# Nanobody substitutions against a cyanobacterial target

The target is a glycosyl transferase family 3 N-terminal domain-containing protein from Cyanophyceae.

Target sequence: MQAQAALPQLSVEQIVERIFTSRKISRADQQWLMSAMLSKDSLSPEDQTLISRLFHSLQKGTIRAVD

Starting nanobody, numbered sequentially: EVQLVESGGGLVQPGGSLRLSCAASGFILSLYLVSWVRQAPGKGLEWIGRIEPDGDKAYNPSLKSLVTISRDNSKNTLYLQMNSLRAEDTATYYCARHRSIYNLITGRESDSPDYWGQGTTVTVSS

All structures and effects here are computed predictions, with no experimental confirmation.

## CDR1 and the hydrophobic contacts

If the binder is edited by L31->Q/Y32->N, it is predicted to bind far less strongly than the starting baseline. L31 rests against target E17, F20 and L50, and Y32 against target T49 and L50. The variant cannot be placed reliably, perhaps because two polar amides cover this largely nonpolar patch poorly.

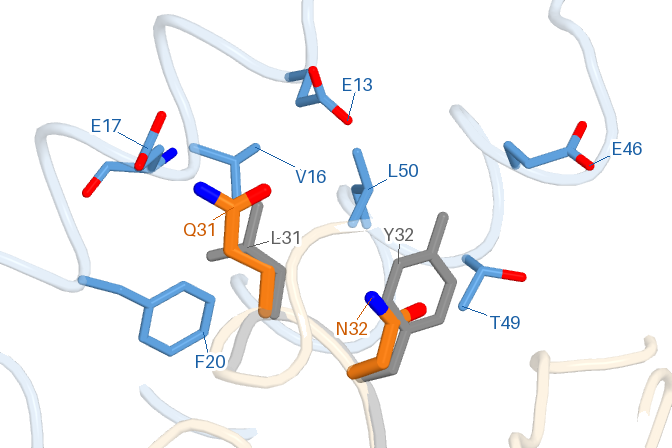
L31->Q/Y32->N is overlaid on the baseline pose, with old side chains gray, new ones orange and target residues, including F20 and L50, blue. The close-ups each come from a single predicted structure, whose polar contacts are dashed; the description keeps to bonds found in a majority of the models.

Per the model, Y32->W/L104->P probably lowers affinity. W32 keeps the tyrosine's partners and also reaches target E46, but P104 gives up leucine's contact with target M37 and F55. Binder E52 and D54 also lose hydrogen bonds to target H56 and S57, respectively. The larger ring apparently cannot offset these losses.

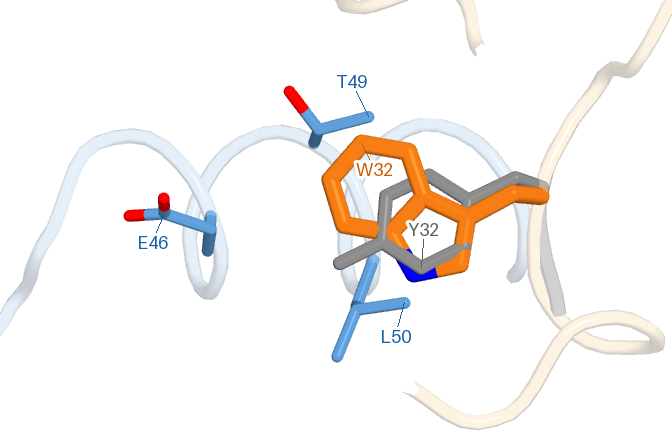
Y32->W is shown beside target E46, T49 and L50.

## Polar contacts of CDR2 and CDR3

The D56->E/R99->S trial gives a binder predicted to be far looser than the baseline. D56 normally forms a salt bridge with target K60, while R99 only grazes target P45, Q48 and T49. No dependable pose emerges, leaving it unclear whether the longer acid or the missing arginine matters more.

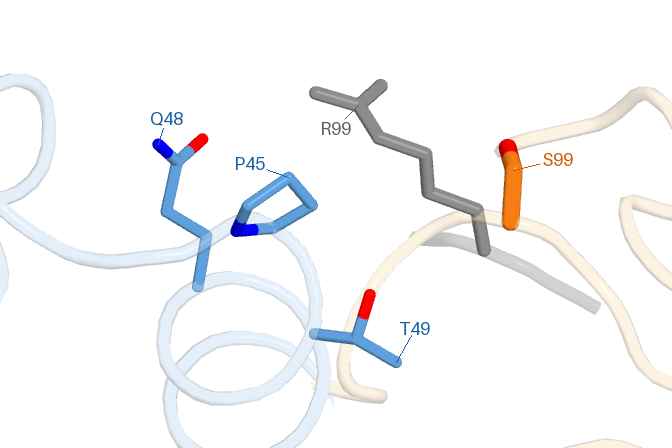
R99->S is overlaid on the baseline pose near target P45, Q48 and T49.

If G55->D/I101->N is introduced, binding is expected to improve. G55 has no steady partner, whereas D55 forms a salt bridge with target R23. I101 only brushes target K40 and S52, whereas N101 hydrogen-bonds to that lysine. Giving two basic residues polar partners plausibly outweighs the hydrogen bonds lost from binder E52 to target H56 and from binder D54 to target R23. Both substitutions enter the baseline.

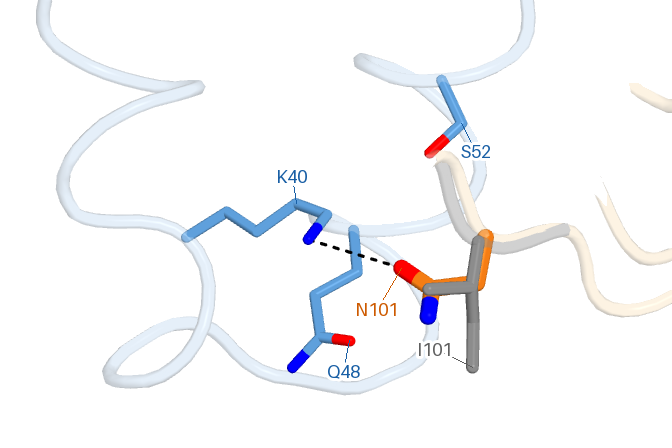
I101->N is shown with target K40, Q48 and S52.

Following D55->E/Y102->H, predicted binding is sharply reduced, and the binder's placement becomes uncertain. In the baseline, D55 pairs with target R23, and Y102 lies against target M37, S52, F55 and Q59, hydrogen-bonding to the last. Histidine may be too small and polar for that surface, though the longer acid could also contribute.

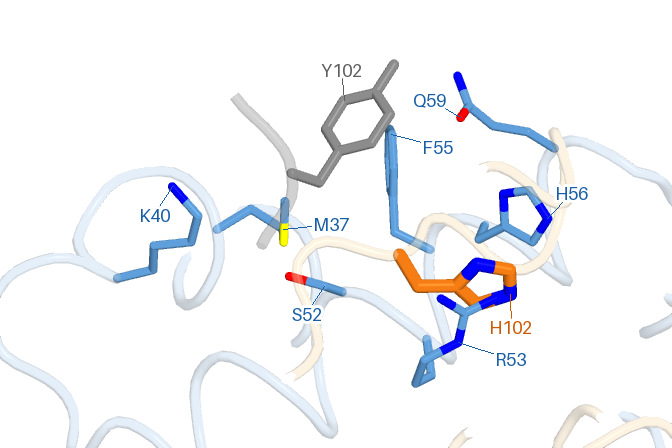
Y102->H is overlaid on the baseline pose among target M37, S52, F55 and Q59.

Modelled binding, given D56->N/E109->D, drops steeply. Asparagine removes the charge that D56 offers target K60, and aspartate shortens the side chain with which E109 touches and hydrogen-bonds to target H56. Either could matter, and there is no trustworthy pose to separate them.

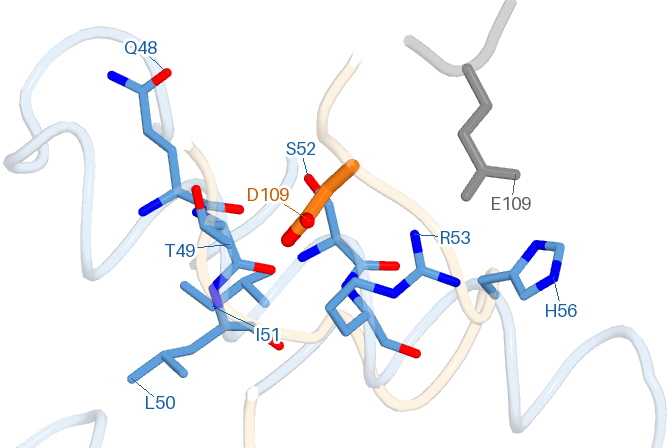
E109->D is overlaid on the baseline pose near target S52, R53 and H56.

## The CDR2 turn and the salt bridges

Edited by P53->A/D54->P, the binder is predicted to bind more strongly. A53 keeps proline's contact with target F20 but leaves target R53. P54 trades aspartate's polar bonds to target S57, K60 and T62 for packing against target F20, R23 and T62. Binder D55 also loses its bridge to target R23, and binder R50 approaches the like-charged target K60. These contacts do not readily explain the gain, although moving the proline may favor a useful loop shape. The pair is carried forward.

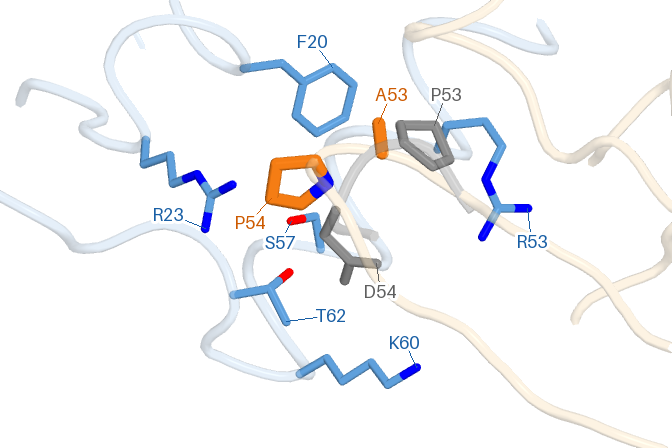
P53->A/D54->P is shown with target F20, R23, R53, S57, K60 and T62.

According to the model, I28->K/E52->Q probably lowers affinity a great deal, leaving no convincing complex. I28 touches target E13, and E52 bridges target R53 and K60. Lysine beside a glutamate looks reasonable, so neutralizing E52 is the more obvious suspect, but this trial does not isolate it.

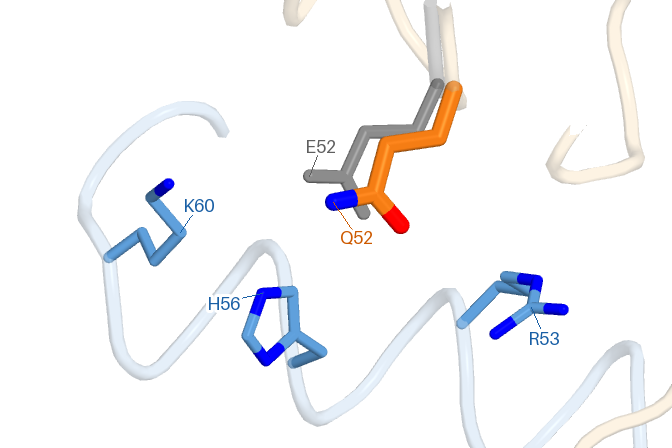
E52->Q is shown beside target R53, H56 and K60.

With R97->F/D111->E, the prediction is a much looser binder than the baseline. R97 pairs with target E46, and D111 with target R53. Phenylalanine cannot form the first salt bridge and glutamate may misalign the second, though the variant's pose is too uncertain to check.

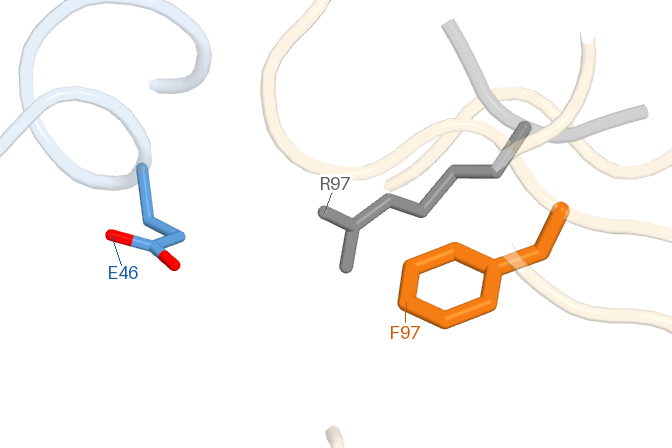
R97->F is shown next to target E46.

## The loops along the target's T49 to H56 stretch

If S100->L/Y102->L is introduced, binding is expected to weaken. L100 retains a backbone hydrogen bond to target T49 but lacks serine's hydrogen bond to target R53. L102 touches target S52 and F55 without the tyrosine's reach to target M37 and Q59. Binder E109 also lets go of target H56, and a new backbone hydrogen bond between binder H98 and target R53 seems insufficient compensation.

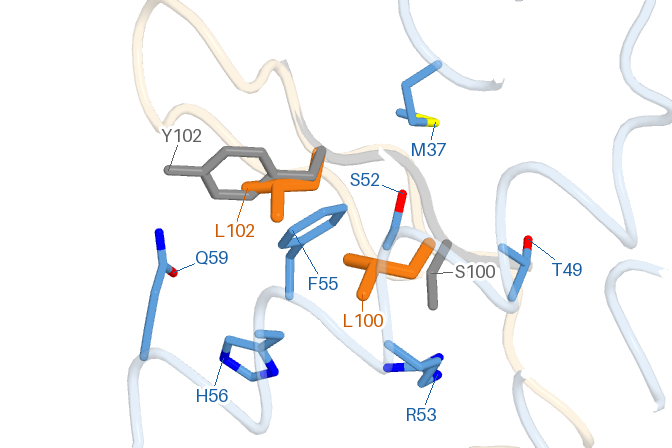
S100->L/Y102->L is shown with target M37, T49, R53, F55 and Q59.

Following R97->N/S100->N, computed binding is greatly reduced, with no reliable pose. N97 lacks the charge that pairs R97 with target E46, and N100 may be too bulky where serine fits against target T49 and R53.

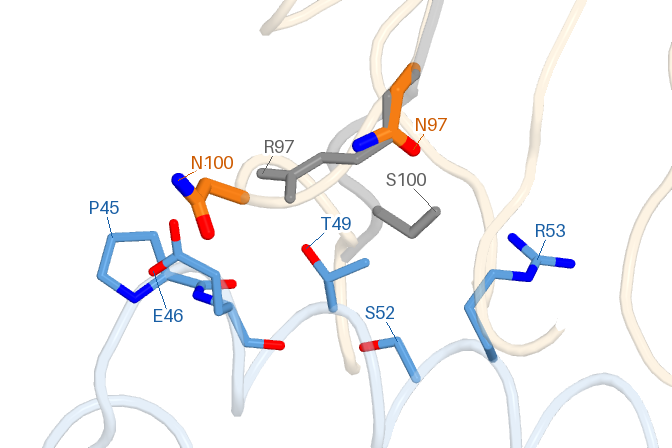
R97->N/S100->N is overlaid on the baseline pose near target E46, T49 and R53.

Predicted binding, given Y32->W/S100->V, falls far below the baseline. W32 again adds target E46 to its contacts. V100 still touches target R53 but loses the hydrogen bonds to it and to target T49. Despite new contacts from binder I28, R99 and N101, binder L33 parts from target R53 and binder E52 from target K60. Branching at position 100 may be shifting the fit.

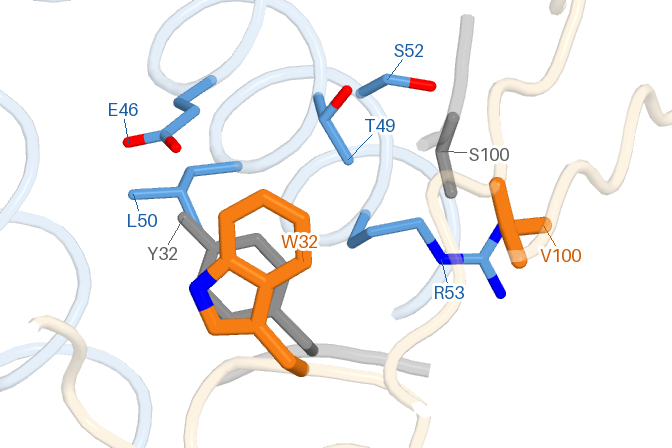
Y32->W/S100->V is shown with target E46, T49, L50 and R53.

If the binder receives L33->N/S100->P, it is predicted to bind much less strongly. Both original residues lean on target R53, and S100 also has its backbone hydrogen bond to target T49. The model cannot settle on a placement. Proline, lacking both a hydroxyl and a backbone NH, may disrupt the bonding, while asparagine offers less nonpolar surface than leucine.

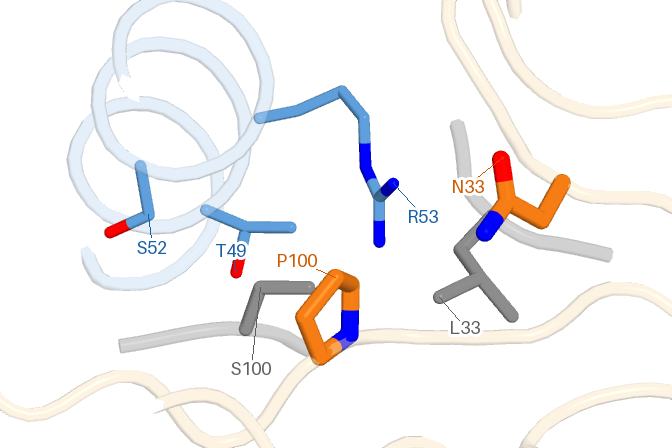
L33->N/S100->P is shown beside target T49, S52 and R53.

Per the model, P54->D/E109->I probably boosts affinity. Restoring D54 gives up contact with target F20 but recovers hydrogen bonds to target R23, S57 and T62 and the bridge to target K60. Binder D55 pairs with target R23 again, and binder R50 no longer crowds target K60. I109 exchanges glutamate's hydrogen bond to target H56 for packing across target S52 and H56, and binder Y102 now touches that histidine too. Better charge matching and nonpolar cover may both help, and both substitutions join the baseline.

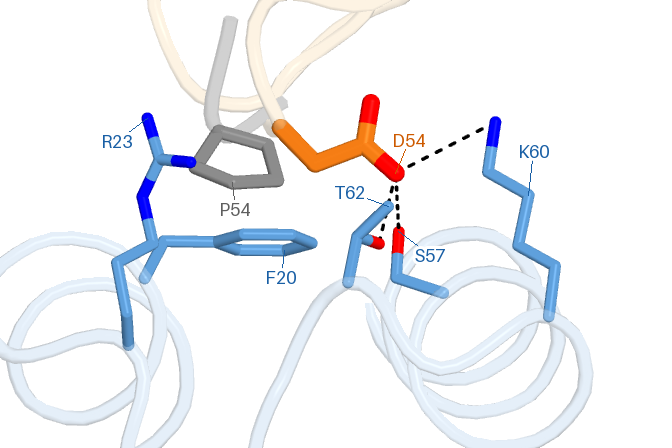
P54->D is shown among target F20, R23, S57, K60 and T62.

The Y32->N/L33->Y variant is modelled as far looser than the baseline. N32 hardly reaches target T49 and L50, which the tyrosine covers, while Y33 keeps leucine's contact with target R53. Binder R99 loses a hydrogen bond to target Q48, and binder S100 stops packing against target R53. Lost aromatic cover at 32 and crowding at 33 are both plausible causes.

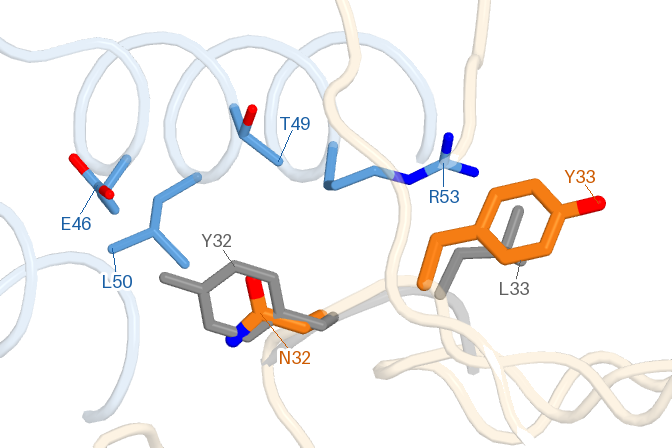
Y32->N/L33->Y is shown with target E46, T49, L50 and R53.

If A53->T/R97->H is introduced, binding is expected to weaken greatly, and no clear pose results. Threonine adds a polar branch where A53 meets target F20. Histidine, shorter than arginine and mostly neutral, is probably a poor partner for target E46.

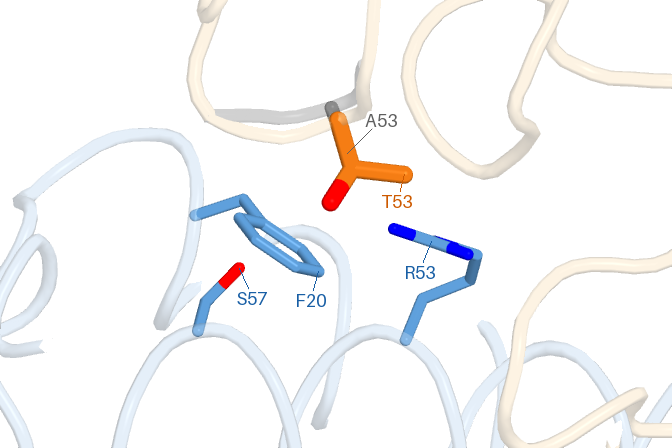
A53->T is overlaid on the baseline pose near target F20, R53 and S57.

## The interface as a whole

The best design carries P53->A/G55->D/I101->N/E109->I relative to the start. It is predicted to bind far more strongly, with a confidently modelled interface.

Its sequence: EVQLVESGGGLVQPGGSLRLSCAASGFILSLYLVSWVRQAPGKGLEWIGRIEADDDKAYNPSLKSLVTISRDNSKNTLYLQMNSLRAEDTATYYCARHRSNYNLITGRISDSPDYWGQGTTVTVSS

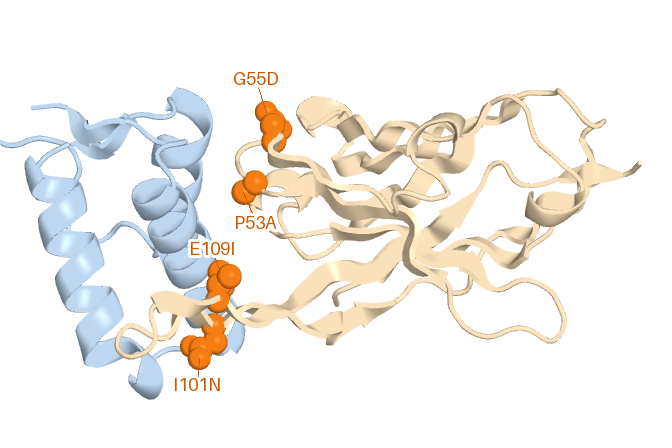
The whole complex shows the target in pale blue and the binder in pale orange, with side chains that differ from the start as orange spheres.

Because substitutions come in pairs, preferences at single positions are inferences. The predictions favor an acidic CDR2, with binder E52, D54, D55 and D56 facing the basic patch of target R23, R53 and K60. They also favor keeping the salt bridges from binder R97 to target E46 and binder D111 to target R53.

Nonpolar or aromatic side chains suit binder 31, 32 and 53 around target F20 and L50, and binder 102, 104 and 109 around target M37, F55 and H56. Small polar residues complete the fit, with binder S100 at target T49 and R53, and binder N101 at target K40.

The predictions argue against replacing binder R97 or S100, shrinking binder Y32 or Y102, and neutralizing binder E52 or D56. Even swaps between aspartate and glutamate deserve caution, since every variant containing one is predicted to bind far more weakly.